A glutamate on a loop of the target, a cytoplasmic protein from Eubacteriales, is the most distinctive residue of this site. The starting design, an 89-residue minibinder, pairs with its backbone and offers its side chain two arginines, while the binder's sheet lies against a largely hydrophobic target helix.

Target sequence: MKIKDLLPIGSIVRLQNGQKRLMITGVLQSKEDELDKQYDYLGILYPEGHIGGDFQYLFNHEDIDEIVFRGYEDQERQVFLNKLVGLYHQ

Starting design: SDDDDGVSVVFGILIIDGKLVIVKFEVDGDTLTISMNVFPEDSNDYTTYEFDYDLSGYDEKSKKKLIRKIARYFRDNPEEILEELEAAQ

The two are predicted to dock like this:
Amino acid sequence: MKIKDLLPIGSIVRLQNGQKRLMITGVLQSKEDELDKQYDYLGILYPEGHIGGDFQYLFNHEDIDEIVFRGYEDQERQVFLNKLVGLYHQ
Amino acid sequence: SDDDDGVSVVFGILIIDGKLVIVKFEVDGDTLTISMNVFPEDSNDYTTYEFDYDLSGYDEKSKKKLIRKIARYFRDNPEEILEELEAAQ
């Protein structure tokens, strides 16, 4: 998974084998007890939003079955991605 | 509180004094390495501050608990840590 292909936060997706939609709220995050494993996305339930840690989901781009809505993109986001490309060599 | 042990998503991305800071964690055997990668506002160049922690002498349960404590310290005190690093230059 390349940094340039990351979906923007605010994107709404559905995962393979899942029926519930998630809204992407974070990128490139890890669990506390597996810090050297990094996931492409953090998502929360759509439409309920953030309702606690038991309803936060880490997943990778390959787990997405459907992109329901692609979130907002602008130059500010592109600047952020360019920094990540340099740091992660992608 | 100490009993707030649900699935915690780990931070790695911070904004400190207008700068993007990316914190990376690596575990290699008995060594935890933490890097703070500090980006100026107008550049893709970055400065890396690296910290190594020796975890030898701990069993696996204690090692995991210590790593979690160290990661939470960086999560909860990133501005203080960066300020001290820059002041020590």
């Amino acid at each position: 998974m390349k940094i340039k292909d990351l979906l923007p936060i605010g994107s709404i997706v559905r995962l393979q084998n899942g029926q519930k939609r998630l809204m992407i709220t974070g990128v490139l995050q890890s669990k506390e007890d597996e810090l050297d494993k990094q996931y492409d996305y953090l998502g929360i339930l759509y439409p309920e939003g953030h309702i606690g840690g038991d309803f936060q989901y880490l997943f990778n781009h390959e787990d997405i079955d459907e992109i329901v809505f692609r979130g907002y993109e602008d130059q500010e986001r592109q600047v952020f991605l360019n920094k990540l490309v340099g740091l992660y060599h992608q | 509180s100490d009993d707030d042990d649900g699935v915690s998503v780990v931070f790695g991305i911070l904004i400190i004094d207008g700068k993007l800071v990316i914190v990376k964690f690596e575990v290699d055997g008995d060594t935890l390495t933490i890097s703070m990668n500090v980006f100026p506002e107008d550049s893709n160049d970055y400065t890396t501050y690296e910290f190594d922690y020796d975890l030898s002498g701990y069993d696996e349960k204690s090692k995991k608990k210590l790593i979690r404590k160290i990661a939470r310290y960086f999560r909860d005190n990133p501005e203080e840590i960066l300020e001290e690093l820059e002041a020590a230059q």

All structures and outcomes here are computed predictions, with no experiment behind them. Mutations are always in the binder, and each trial is made from, and compared with, the working design, the best so far.

Trial 1 is F39M/E41N/R68F/R75E. F39 rests on target K83 and L87, E41 grazes K83, and R68 and R75 meet that glutamate, E32, the latter through a salt bridge. The variant is far inferior by the score and cannot be placed reliably on the target. Putting an acid opposite E32 is a plausible cause, though it is one change among four.

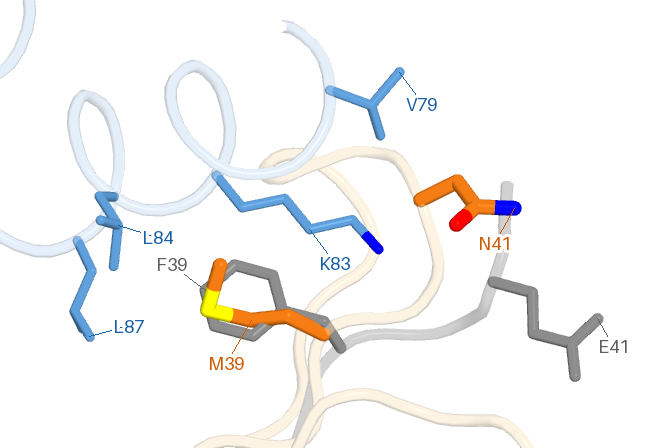
F39M and E41N laid onto the earlier pose near target K83 and L87, with old side chains gray, new ones orange and target residues blue. Only one of the repeated predictions is pictured each time, with dashes for its possible hydrogen bonds; a bond that most other predictions lack is treated as absent in the text.

Trial 2, F25L/F39Y/R75E, changes the ring against target L35, the ring against K83 and L87, and a salt bridge to E32. By the score it is far inferior, with no dependable binding mode. The repeated charge reversal is suspect, but both trials also replace F39.

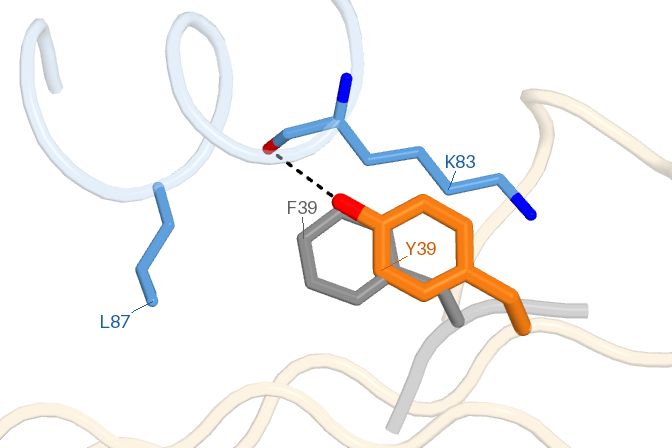
F39Y beside target K83 and L87.

Trial 3 makes V10Q/I22Y/K24M/R72K. Loop residue V10 pairs with the backbone of target S30 and touches E32 and L35; I22 and K24 cover the target helix around L87; R72 bridges to E32. The result is far inferior, its placement uncertain. A polar glutamine and a bulky tyrosine may both sit badly against the target's leucines.

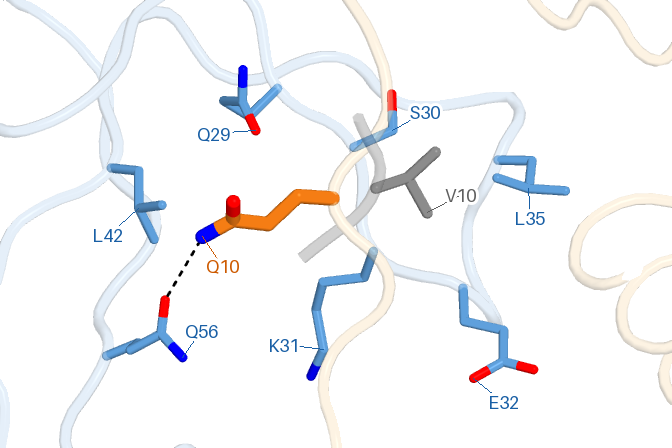
V10Q among target S30, E32 and L35.

Trial 4, V7P/V10L/Y46W, involves three loop residues: V7 skims target G53 and Q56, V10 holds S30, E32 and L35, and Y46 leans on L87. It is superior by the score and becomes the working design. W46 spreads over target G86 and L87, and L10 turns toward L42 and L58. The loop shifts register, so binder V9 and F11 now make the backbone bonds to target E32 and S30. Greater hydrophobic burial probably helps.

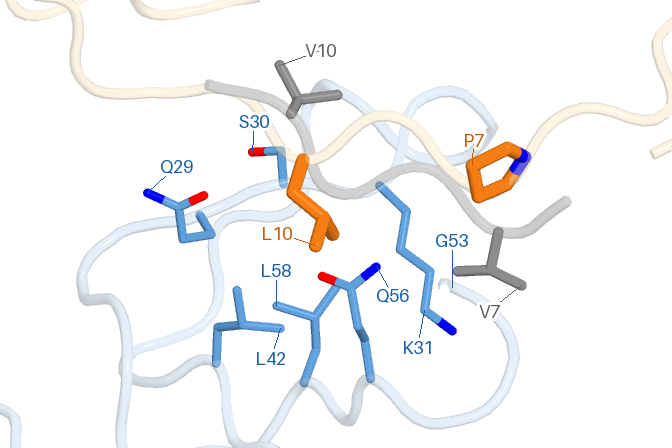
V10L and V7P near target L42, G53, Q56 and L58.

In trial 5, S8T/K24G/A71T, S8 starts at the fringe of target E32, K24 on L87 and Y88, and A71 on L35. The score is essentially unchanged, and the mutations are left behind. T8 reaches target K31, T71 keeps L35, and G24 has no lasting contact. Either the lysine is dispensable, or renewed arginine contacts with E32 offset its loss.

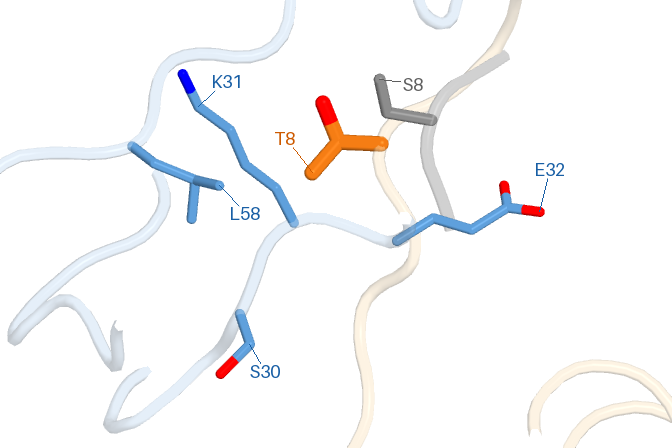
S8T beside target K31 and E32.

Trial 6 is F11M/L20F/E26H. F11 supplies the backbone bond to target S30, L20 lies against F80 and K83, and E26 brushes D36. This one is inferior. M11 loses the bond as the loop rearranges, H26 loses touch, and F20 keeps the same partners. The cost may lie in loop pairing or in crowding at position 20.

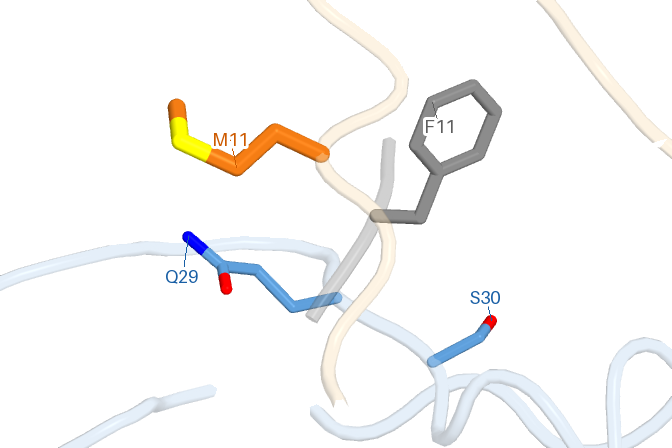
F11M near target Q29 and S30.

Trial 7, V9I/F11E/T31I/N44D, changes both residues paired with the target backbone, V9 at E32 and F11 at S30. T31 has no regular partner, and N44 skirts target V79, N82 and K83. The variant scores as superior, and all four mutations carry forward. I9 settles on target Q56 and L58, E11 only grazes Q29, and the backbone bonds return to binder S8 and L10. Isoleucine may anchor this register by burying more surface than valine could.

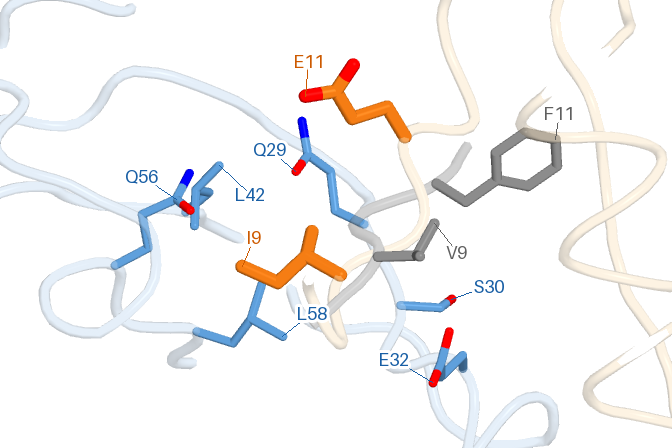
V9I and F11E with target Q29, S30, E32, Q56 and L58.

Trial 8, L10V/W46Y/G57A, restores two starting residues and alters a glycine outside the interface. L10 currently touches target S30, E32 and L35, and W46 covers G86 and L87. By the score the change is inferior. V10 keeps the same partners, while Y46 gives up G86. This suggests that one or both larger side chains are useful, although G57A could also strain its loop.

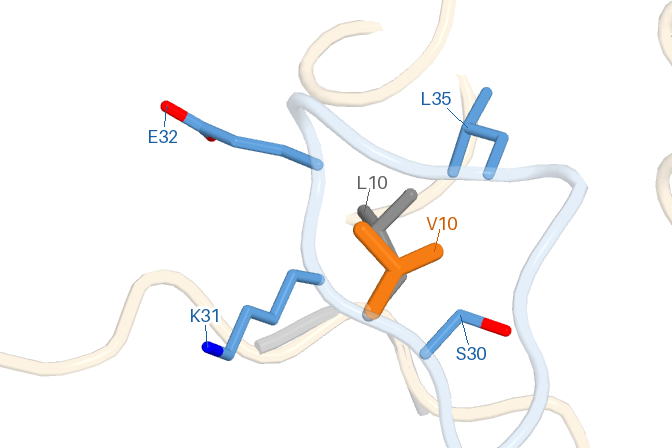
L10V against target S30, E32 and L35.

Trial 9 brings I9L/K24Y/L32F/D44S. I9 sits on target Q56 and L58, and K24 on L87 and Y88; binder L32 and D44 lightly touch target L35 and the helix, respectively. It proves far inferior. L9 trades target Q56 for L42, Y24 retains only Y88, and F32 closes on L35. These modest shifts do not explain so large a drop.

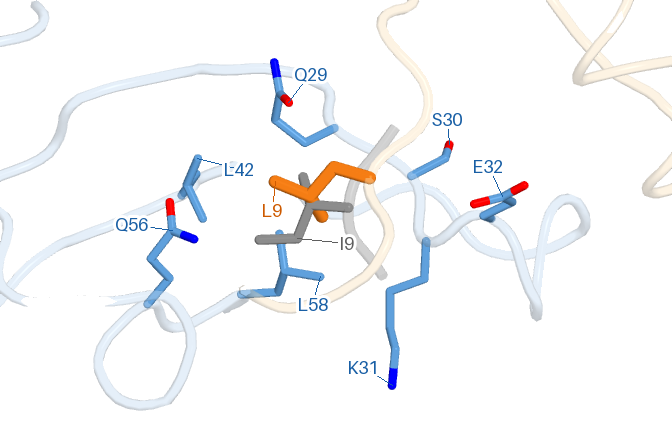
I9L among target L42, Q56 and L58.

Trial 10 is S8R/L10W/F39Y/R68K. S8 and L10 provide the loop's backbone bonds, F39 covers target K83 and L87, and R68 lies along E32. The outcome is inferior, although both backbone bonds survive. Y39 hydrogen-bonds to the backbone of target K83 but leaves L87, while W10 and K68 draw back from E32. The new polar contact may not repay the lost packing.

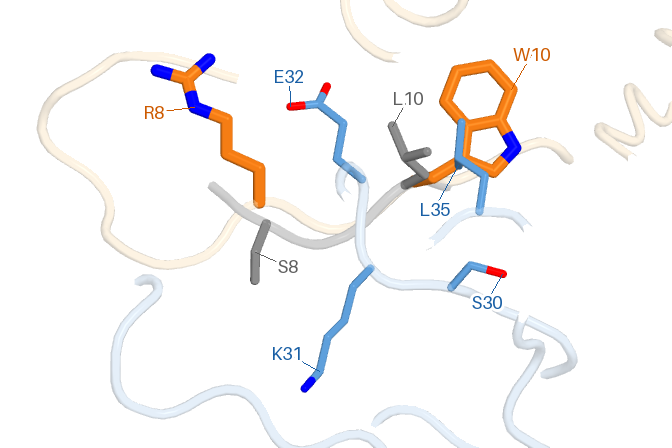
L10W and S8R beside target S30, E32 and L35.

In trial 11, P7T/I22L/R72V, P7 is just within reach of target E32, I22 rests on L87, and R72 forms a salt bridge with E32. The score marks it as far inferior. L22 adds target L84, but binder F39 slips off L87, and V72 touches E32 with no charge to offer. Losing that ion pair is a likely contributor.

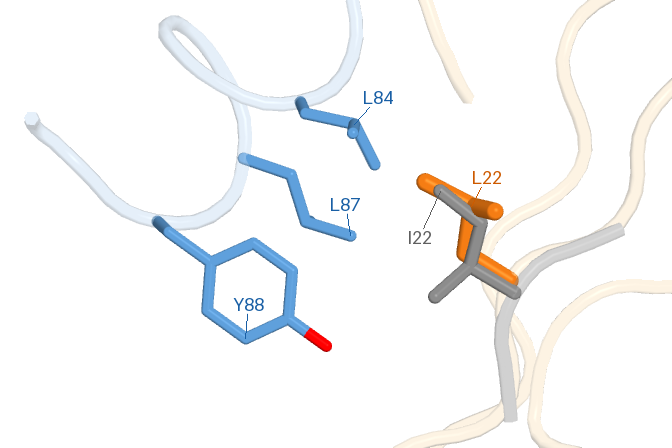
I22L facing target L84, L87 and Y88.

Trial 12 makes S8G/I22V/V27I. S8 pairs with the backbone of target E32, I22 contacts L87, and binder V27 grazes target L35 and D36. Superior by the score, this becomes the working design. G8 preserves the backbone bond, V22 meets both L87 and Y88, and I27 stays peripheral. Glycine may ease the loop's geometry, and the smaller valine may let the sheet seat better on the helix.

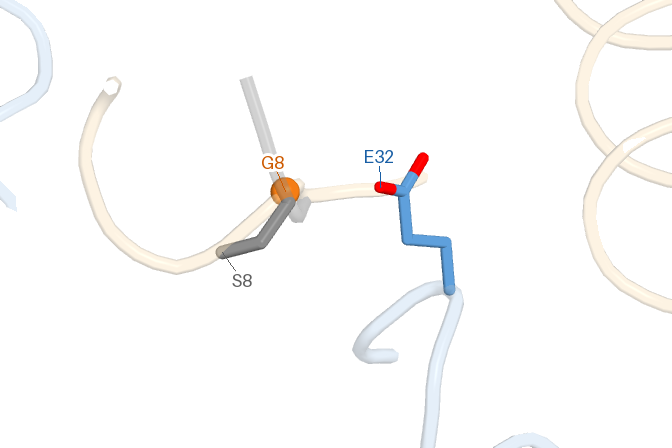
S8G next to target E32.

Trial 13, F25M/I27T/F39M, replaces the ring on target L35, the isoleucine near D36, and the ring on K83 and L87. It comes out inferior. T27 gains hydrogen bonds to target D36 and M25 keeps L35, but M39 loses L87 and binder L10 leaves L35. Hydrogen bonds at the rim compete with water and probably cannot make up for reduced hydrophobic cover.

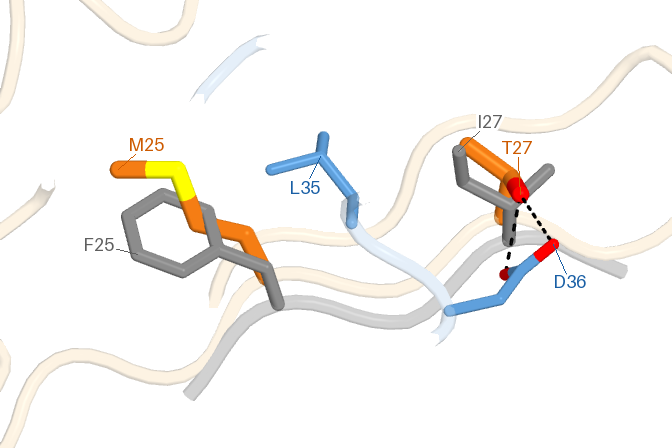
I27T and F25M by target L35 and D36.

Trial 14 is P7I/L20F/F25A/N37W. P7 skims target E32, G53 and Q56, L20 contacts F80 and K83, F25 covers L35, and N37 touches L87. The variant is far inferior by the score and has no trustworthy docked position. Stripping cover from L35 while adding bulk against the helix could spoil both patches at once.

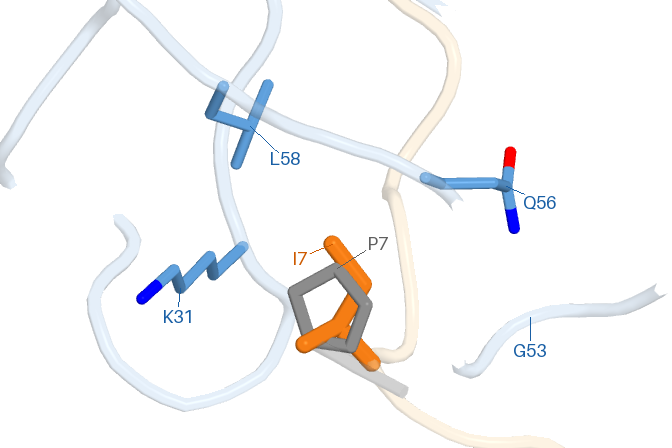
P7I near target G53 and Q56.

Trial 15, L10F/F25L/R72E, changes L10 at target S30, E32 and L35, F25 at L35, and the R72 salt bridge to E32. It scores as inferior. F10 keeps the backbone bond, and both new hydrophobic residues reach L35, but E72 now puts a carboxylate close to that of E32. Repulsion is the simplest reading.

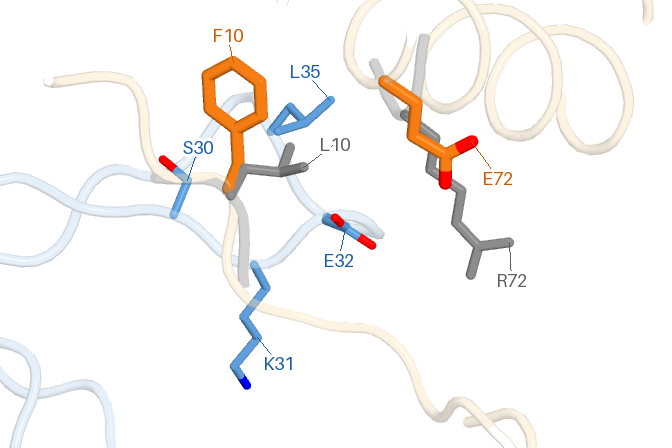
L10F and R72E with target S30, E32 and L35.

Trial 16 combines P7L/I13V/L20N/N37H. P7 lies at the interface's edge, I13 contacts target V27 and F80, L20 meets F80 and K83, and N37 meets L87. The result is far inferior, and the complex is too uncertain to read contacts from. Shortening one partner of F80 and making the other polar plausibly undermines that patch.

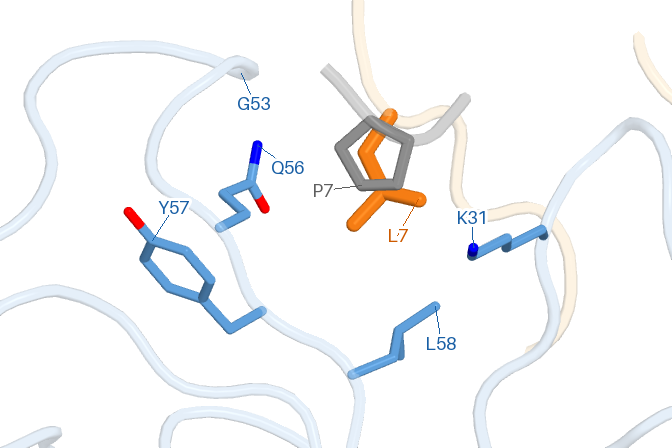
P7L near target G53, Q56 and L58.

In trial 17, E11S/K24M/S43T, E11 and S43 lightly touch target Q29 and K83, respectively, while K24 lies across L87 and Y88 and hydrogen-bonds to the L87 backbone. The score stays about level, and the working design stands. S11 bonds to target Q29, and M24 keeps the packing without the hydrogen bond. Together with trial 5, this suggests that position 24 needs no charge.

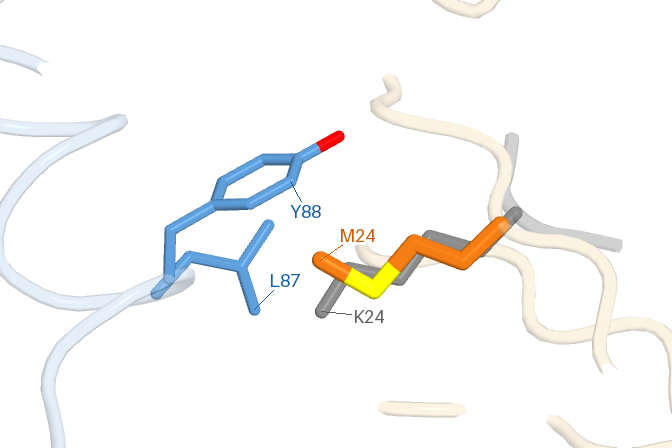
K24M against target L87 and Y88.

Trial 18 is D4T/P7F/F25Y. D4 brushes target D54, P7 skims E32, G53 and Q56, and F25 rests on L35. The two designs roughly tie, so nothing is adopted. F7 lies on target G53 and Y25 keeps L35, while binder R75 loses its salt bridge. Tyrosine seems an adequate ring at position 25, though gains and losses may be cancelling.

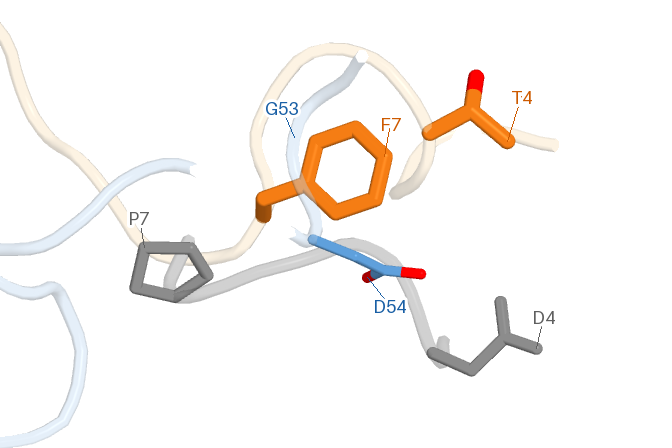
P7F and D4T by target G53 and D54, with the old binder laid onto the new pose.

Trial 19 makes G6L/I9Y/D44E. G6 has no consistent contact, I9 nestles among target Q29, L42, Q56 and L58, and D44 skirts V79, N82 and K83. By the score it is inferior. Y9 reaches target K31 and bonds to the Q56 backbone but leaves Q29 and L42, while E44 bonds to N82. Tyrosine probably fits this recess less well than isoleucine, despite the added hydrogen bonds.

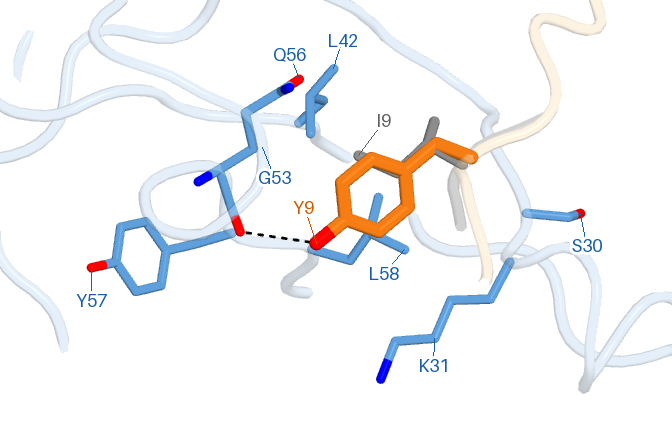
I9Y among target K31, L42, Q56 and L58.

The best design is the one from trial 12, far superior to the start by the score and with a confidently predicted interface. It carries V7P/S8G/V9I/V10L/F11E/I22V/V27I/T31I/N44D/Y46W.

Final design: SDDDDGPGILEGILIIDGKLVVVKFEIDGDILTISMNVFPEDSDDWTTYEFDYDLSGYDEKSKKKLIRKIARYFRDNPEEILEELEAAQ

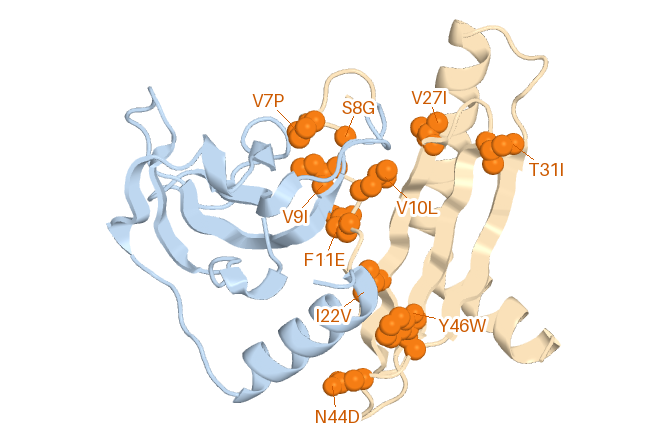
The final complex, with the target pale blue, the binder pale orange and side chains that differ from the start as orange spheres.

Because the mutations came in groups, the preferences at single positions are inferences. At the target's loop, the predictions favor a binder loop whose positions 8 and 10 pair with the backbones of E32 and S30. Glycine suffices at 8, isoleucine at 9 fills the recess by target L42 and L58, and leucine at 10 joins an aromatic ring at 25 over target L35. Arginines at 68, 72 and 75 complement target E32, the last two through salt bridges.

Along the target helix, the predictions favor fitted hydrophobic cover: binder I13 and L20 on target F80, a compact valine at 22 on L87 and Y88, phenylalanine at 39 on K83 and L87, and tryptophan at 46 over G86 and L87. Position 24 appears more forgiving, though the tyrosine variant fares badly. The predictions disfavor acids facing E32, large rings at binder positions 9, 10, 20 and 22, and trading hydrophobic packing for peripheral hydrogen bonds.